# Side-chain swaps in a minibinder against a Pseudomonas Schlafen AlbA-2 protein

The target is a Schlafen AlbA-2 domain-containing protein from Pseudomonas; the sequence used may cover only one domain.

Target sequence: MNDTILELDALGPLAEGVRLECKLAQGRHGQGQLPRDFWPTYSAFANTQGGVVLLGVREHDGRFSVAGIPEPERLLRELLDGLENPARVSVNLLGEDDLQLVRIDGKTLLRVRIPEAPAALKPVYLNGDVLNNTYRRVDSSDMRLTPDEVRTWLAATTTH

Starting 72-residue minibinder: MKRISRIPPKKGYDRFVVFFDTDKGAYLFLIKKRKKDDKFDVRLLGIDDPEEAKKLLKEAVKEVKKRLKELQ

Here is the predicted structure of the unmutated complex.
């Protein structure tokens, strides 16, 4: 199957005014799966300025192509199971308006808007481990904070 | 083509995702069925054609009712 090359400007309203991260959601056997690096991106966007993840896009050598999501309903189930599990994420920031099905070149993608968390809910962390599973966004990278950086953050929020 | 997936229930309601991939577009419904009063709350996560979405909504609810009967 030949994937259509995706020009980011062609996304228009889907990417307007936001940081955009594209991720493959094909899964090990092509049935669709939330990529493992989705959760670090969720934490990073939540802790920084927010952003959008477009699921169903392959990135290779700086080029993007439309791969699509084989079973969007299973992917959505997996996403919601994670967001609603306190053992996976410290807070679910998403409302139903933050999820949008997108069709590009006959393929189905999922647009996930991750808002910046309110200050009282930061840091947003993963797997019940704020010291080792807190991320921030630096340019196009999700950077894990060191435990000392997290401790500094937590100390600052308790002093107002 | 249509597919349905049950999401783990929350207190007081069952939840389903129903997906349609048609010639007119792709439609993904999040459907909640409240246990206490037999009402459905439906959210459409993407819409290509509002009139087609209205027709598919009826089909989505029908499919969820069928699945609920199968669950005992």
């Amino acid at each position: 199957m030949n994937d259509t090359i995706l020009e980011l400007d062609a996304l228009g309203p889907l990417a307007e005014g936001v940081r955009l991260e594209c991720k493959l959601a094909q899964g090990r056997h092509g049935q669709g799966q939330l990529p493992r690096d989705f959760w670090p991106t969720y934490s990073a966007f939540a802790n920084t300025q927010g952003g959008v993840v477009l699921l169903g896009v392959r990135e290779h050598d700086g080029r993007f192509s439309v791969a699509g999501i084989p079973e969007p309903e299973r992917l959505l189930r997996e996403l919601l199971d994670g967001l609603e599990n306190p053992a996976r994420v410290s807070v679910n920031l998403l409302g139903e308006d933050d999820l949008q099905l997108v069709r590009i070149d006959g393929k189905t993608l999922l647009r996930v808007r991750i808002p910046e968390a309110p200050a009282a809910l930061k840091p947003v962390y993963l797997n019940g481990d704020v010291l080792n599973n807190t991320y921030r966004r630096v340019d196009s990278s999700d950077m894990r904070l060191t435990p000392d950086e997290v401790r500094t953050w937590l100390a600052a929020t308790t002093t107002h | 083509m249509k597919r349905i997936s049950r999401i783990p229930p929350k207190k007081g309601y069952d939840r389903f995702v129903v997906f349609f991939d048609t010639d007119k577009g792709a439609y993904l419904f999040l459907i909640k069925k409240r246990k206490k009063d037999d009402k459905f709350d439906v959210r459409l996560l993407g819409i290509d054609d509002p009139e087609e979405a209205k027709k598919l909504l009826k089909e989505a609810v029908k499919e969820v009712k069928k699945r609920l009967k199968e669950l005992q």

The target site includes a helical face bearing Pro72, Glu73, Arg74, Leu76, Arg77, Leu80, Asp81 and Glu84. Beside it lie Glu96, Asp97 and strands carrying Leu101, Arg103 and Thr108.

All structures and binding changes described here are predictions, not measurements. Each trial makes swaps in the parent sequence, the best binder design so far, and is compared with it.

## Trial 1

Ser5Val with Pro8Leu is predicted to impair binding. In the parent, binder Ser5 on strand 1 rests against target Glu73, and loop residue Pro8 against target Asp81. Valine may suit this charged surface poorly, but the variant cannot be placed reliably and the two effects cannot be separated.

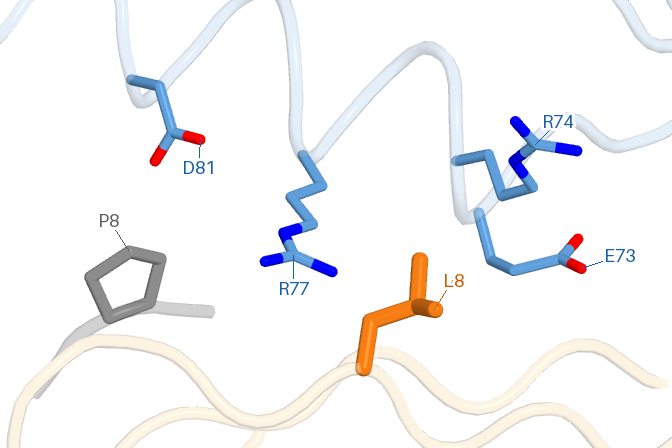
Pro8Leu, overlaid on the parent's pose near Arg77 and Asp81, with the old side chain gray, the new one orange and target residues blue. Dashes in these pictures mark polar contacts in a single prediction; the description keeps to bonds found in a majority of the models.

## Trial 2

The Ile7Met and Val17Glu variant is predicted to bind worse. Binder Ile7 originally meets target Arg77, while Val17 on strand 2 lies against target Glu73 and Leu76. The new pose is uncertain, but glutamate would plausibly put an unfavorable charge between an acid and a hydrophobic side chain.

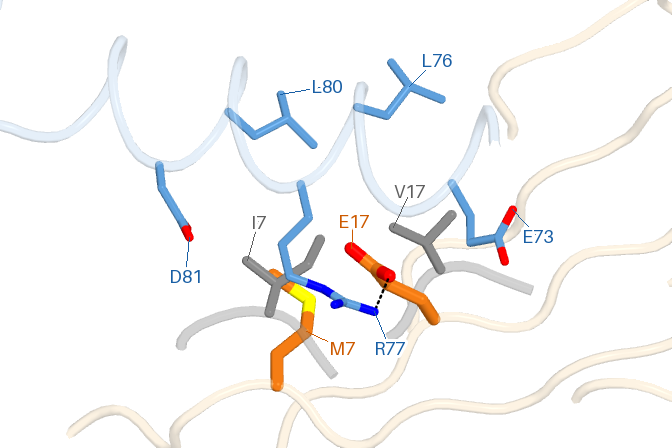
Val17Glu and Ile7Met near target Glu73, Leu76 and Arg77.

## Trial 3

Together, Phe19Arg, Asp21Lys and Ala26Ser are predicted to be damaging. On strand 2 of the parent, Phe19 covers target Pro72, Glu73 and Thr108, and Asp21 forms a salt bridge with target Arg103, which binder Ala26 only grazes. No dependable pose emerges; losing the aromatic ring and bringing a positive charge toward Arg103 could both contribute.

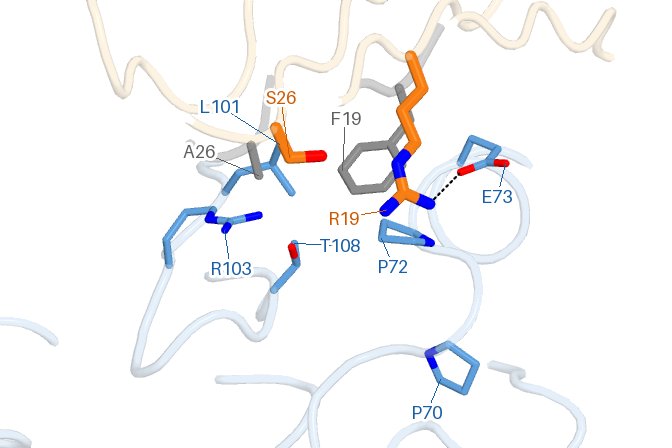
Phe19Arg and Ala26Ser near target Pro72, Glu73, Arg103 and Thr108.

## Trial 4

Lys32Tyr is predicted to be tolerated, with essentially no change. Binder Lys32 on strand 3 has no persistent target contact, which may explain this, although the variant's placement is unresolved. The parent sequence stays.

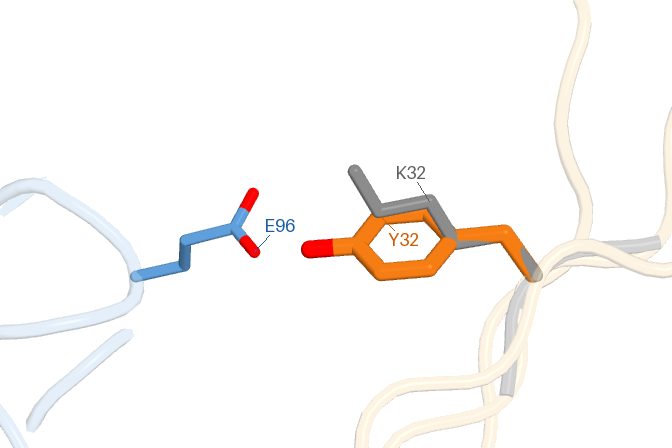
Lys32Tyr near target Glu96.

## Trial 5

Combining Arg6Tyr and Ala26Tyr is predicted to impair binding. Binder Arg6 hydrogen-bonds to target Arg77 through its backbone, so its side chain need not matter to that bond. Ala26 on strand 3 sits close to target Leu101, Arg103 and Thr108, where tyrosine may not fit, but there is no reliable pose to confirm crowding.

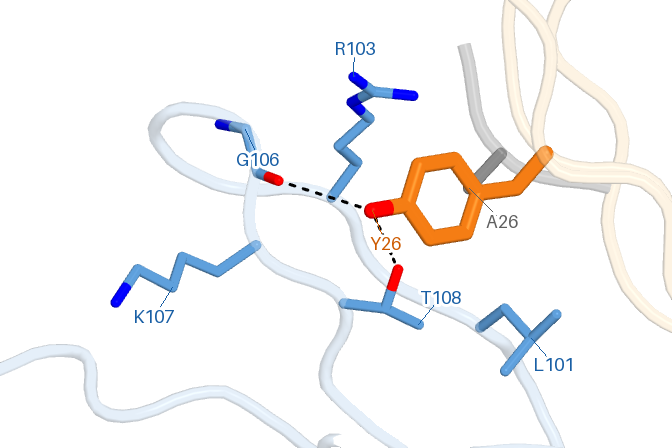
Ala26Tyr near target Leu101, Arg103 and Thr108.

## Trial 6

With Leu28Tyr and Arg43Asn, the design is predicted to bind worse. Binder Leu28 on strand 3 nestles against target Glu73, Leu76 and Leu101, and Arg43 on strand 4 pairs with target Glu96. The new contacts are uncertain, but tyrosine may be too bulky for the leucine patch, and neutral asparagine cannot form a salt bridge.

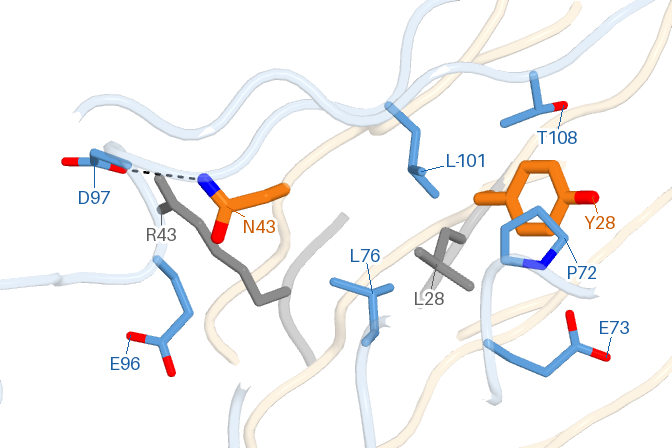
Leu28Tyr and Arg43Asn near target Leu76, Glu96 and Leu101.

## Trial 7

Asp21Asn with Arg43Lys is predicted to leave binding about the same. Binder Asn21 gives up the salt bridge to target Arg103, but binder Asp48 gains one. Lys43 lies along target Glu96 and pairs with Asp97 instead. Both charged regions thus keep a partner, which may explain the neutral result. Neither swap is retained.

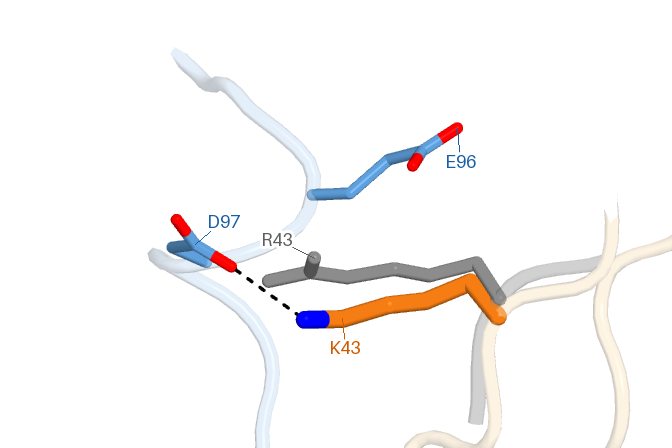
Arg43Lys near target Glu96 and Asp97.

## Trial 8

Gly25Ala, Ala26Val and Tyr27Gln are jointly predicted to be damaging. In the parent, these residues at the start of strand 3 only brush the target around Leu101 and Arg103. Such light contacts do not explain the loss, and the variant's pose is unsettled.

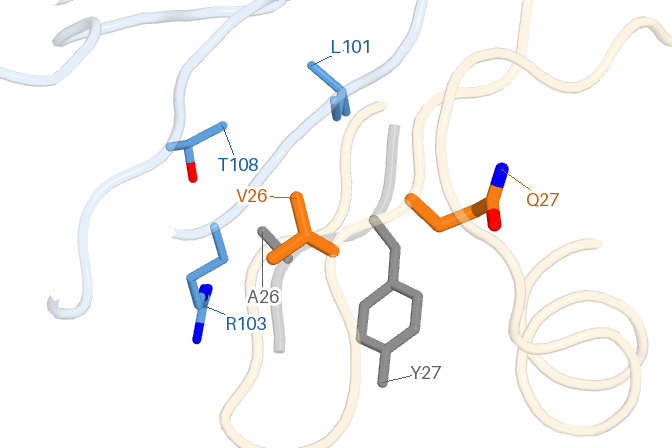
Ala26Val and Tyr27Gln near target Leu101, Arg103 and Thr108.

## Trial 9

The pair Thr22Asp and Arg43Tyr is predicted to impair binding. Binder Thr22, in a loop, scarcely reaches target Arg103, whereas Arg43 forms a salt bridge with target Glu96. No trustworthy pose results, but as in trial 6, removing the positive charge at position 43 is a plausible cost.

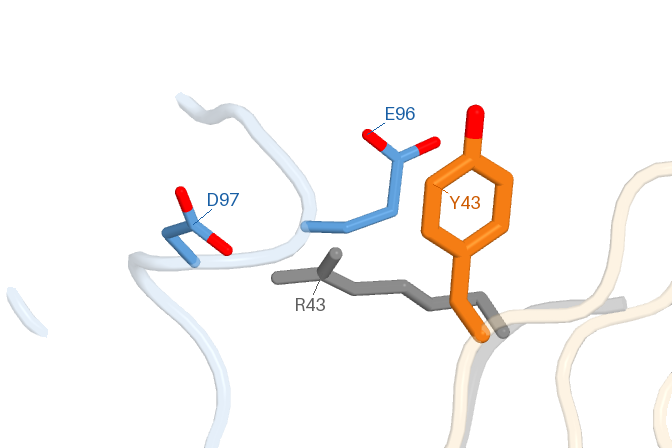
Arg43Tyr near target Glu96 and Asp97.

## Trial 10

A variant carrying Lys10Glu, Leu45Ile and Gly46Ala is predicted to bind worse. Binder Lys10 originally lies against target Glu84, which could repel a glutamate. On strand 4, Leu45 touches target Leu76 and hydrogen-bonds backbone to backbone with Leu101, which Gly46 skims. Reshaping these residues might disturb the strand pairing, though the pose is too uncertain to tell.

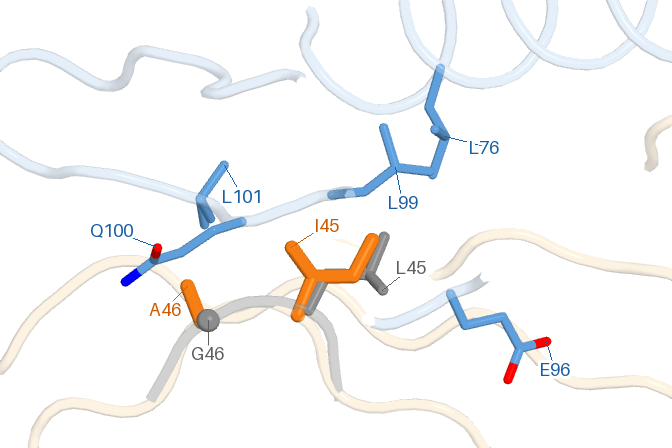
Leu45Ile and Gly46Ala, overlaid on the parent's pose near target Leu76, Leu99 and Leu101.

## Trial 11

Ser5Glu is predicted to improve binding. Where binder Ser5 touches only target Glu73, Glu5 also reaches Arg74 and Arg77, forming a salt bridge with the latter. Its length and charge, both lacking in the valine of trial 1, appear to suit these arginines. The gain comes despite binder Phe19 losing contact with target Thr108, and Leu45 with Leu76. This variant becomes the parent sequence.

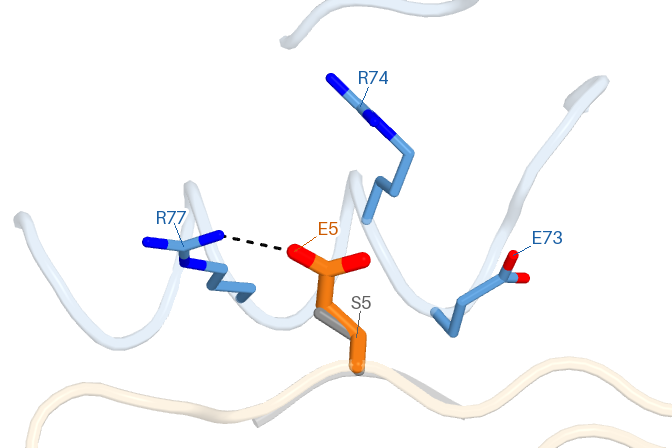
Ser5Glu near target Glu73, Arg74 and Arg77.

## Trial 12

Ala26Gly with Leu30Ala is predicted to bind far worse. Binder Ala26 now rests on target Arg103, while Leu30 has no lasting target contact. The variant has no reliable placement. Trimming both side chains may loosen strand 3, particularly as glycine favors strands poorly.

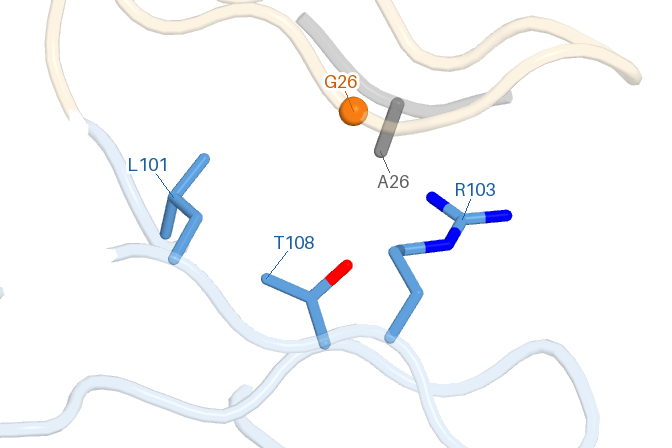
Ala26Gly near target Leu101, Arg103 and Thr108.

## Trial 13

Arg6Trp, Val17Tyr and Leu28Ala together are predicted to be severely damaging. The parent's Arg6 backbone bonds to target Arg77, Val17 contacts target Glu73 and Leu76, and Leu28 contacts Glu73 and Leu101. Enlarging one central hydrophobic residue while shrinking the other probably spoils the fit, although the new arrangement is unresolved.

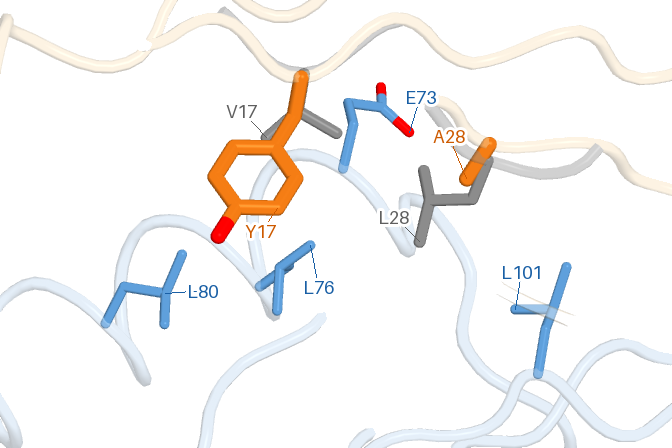
Val17Tyr and Leu28Ala, overlaid on the parent's pose near target Glu73, Leu76 and Leu101.

## Trial 14

Introducing Asp21Ser, Ala26Val and Tyr27Ser is predicted to impair binding. The swaps remove the charge that pairs binder Asp21 with target Arg103, enlarge Ala26 against that arginine and shorten Tyr27 near target Leu101. The pose is uncertain. Because trial 7 tolerates a neutral residue at position 21, the lost charge may not be the whole explanation.

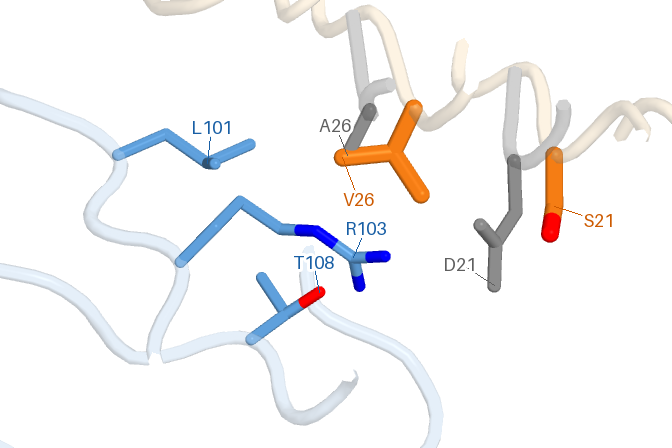
Ala26Val and Asp21Ser near target Leu101, Arg103 and Thr108.

## Trial 15

Phe19Tyr with Ile47Glu is predicted to be advantageous. Binder Tyr19 keeps the ring contacts with target Pro72 and Glu73, adds Leu101 and Thr108, and hydrogen-bonds to Thr108, while binder Leu28 loses contact with Glu73. Position 47 makes no consistent target contact before or after. Adding a hydroxyl while keeping the ring is a plausible benefit, though neither swap is tested alone. Both enter the parent sequence.

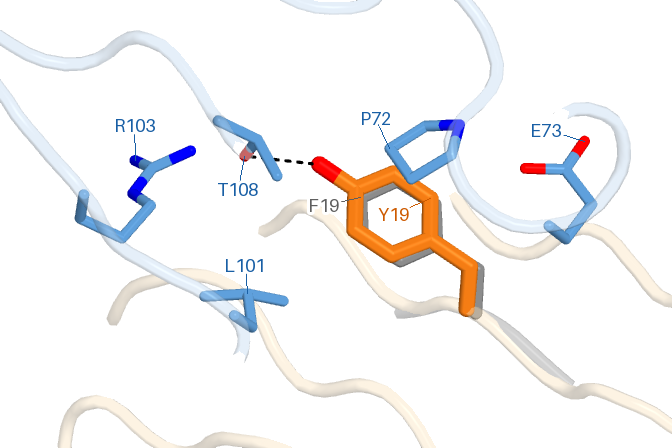
Phe19Tyr near target Pro72, Glu73, Leu101 and Thr108.

## Trial 16

The Lys2Met, Pro8Leu and Tyr13Glu variant is predicted to bind better. Binder Leu8 still lies against target Asp81 and adds a backbone hydrogen bond to it, plausibly because leucine has the amide hydrogen that proline lacks. Positions 2 and 13 stay clear of the target.

Elsewhere, binder Ile7 gains contact with target Leu80, but Glu5 approaches the like charge of target Glu73. Binder Arg3 no longer lies against target Glu71, and Arg15 loses its salt bridge to target Glu84. Pro8Leu also appears in the unfavorable trial 1, so any benefit may depend on the accompanying residues. All three swaps are carried forward.

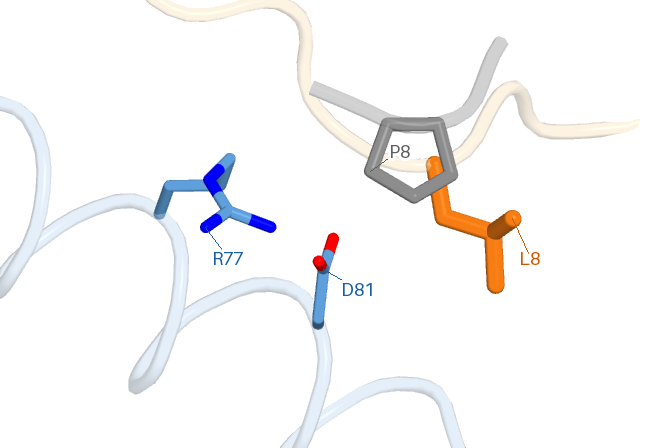
Pro8Leu near target Arg77 and Asp81.

## Trial 17

Lys33Phe with Arg43Lys is predicted to improve binding. Binder position 33 has no stable target contact either way. Lys43, like Arg43 in this parent, lies along target Glu96 and pairs with Asp97. A close approach between binder Asp41 and target Glu96 disappears, perhaps easing repulsion, but the swapped residues' own contacts do not explain the gain. Both swaps are kept.

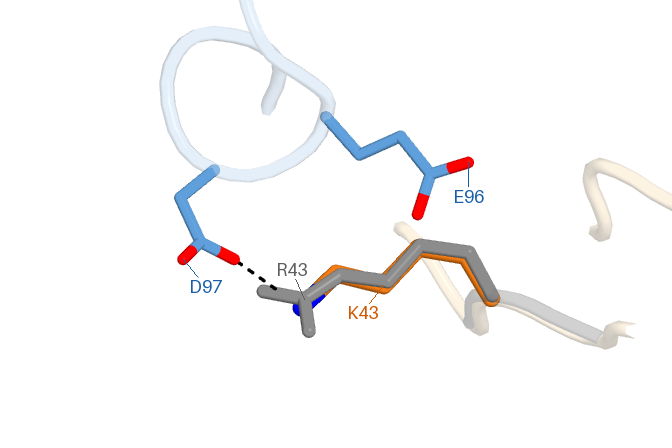
Arg43Lys near target Glu96 and Asp97.

## Final design

The best design comes from trial 17 and carries Lys2Met, Ser5Glu, Pro8Leu, Tyr13Glu, Phe19Tyr, Lys33Phe, Arg43Lys and Ile47Glu. It is predicted to bind far better than the starting design, with a confidently modelled interface.

Final sequence: MMRIERILPKKGEDRFVVYFDTDKGAYLFLIKFRKKDDKFDVKLLGEDDPEEAKKLLKEAVKEVKKRLKELQ

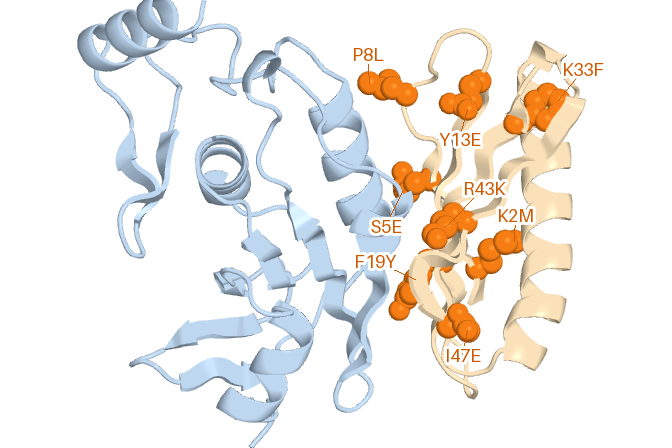
The final complex, with the target pale blue, the binder pale orange and side chains that differ from the start shown as orange spheres.

## What the target favors

The predictions favor a hydrophobic center, with binder Val17 and Leu28 on target Leu76, and Tyr19 covering target Pro72 and Leu101 while hydrogen-bonding to Thr108. Backbone hydrogen bonds on either side join binder Leu45 to target Leu101 and binder Leu8 to target Asp81, with Ile7 resting on target Leu80.

Around this center, they favor complementary charges. Glutamate at binder position 5, facing target Arg74 and Arg77, is the only gain isolated to a single swap. Binder Arg3 pairs with target Glu73, Lys10 with Glu84, Lys32 with Glu96, Lys43 with Asp97 and Asp48 with Arg103.

The predictions argue against charge or bulk at binder position 17, large size changes at 28, loss of the ring at 19, an acid at 10, an uncharged residue at 43 and replacement of the alanine at 26. These cautions are tentative, since each rests on trials that combine several swaps.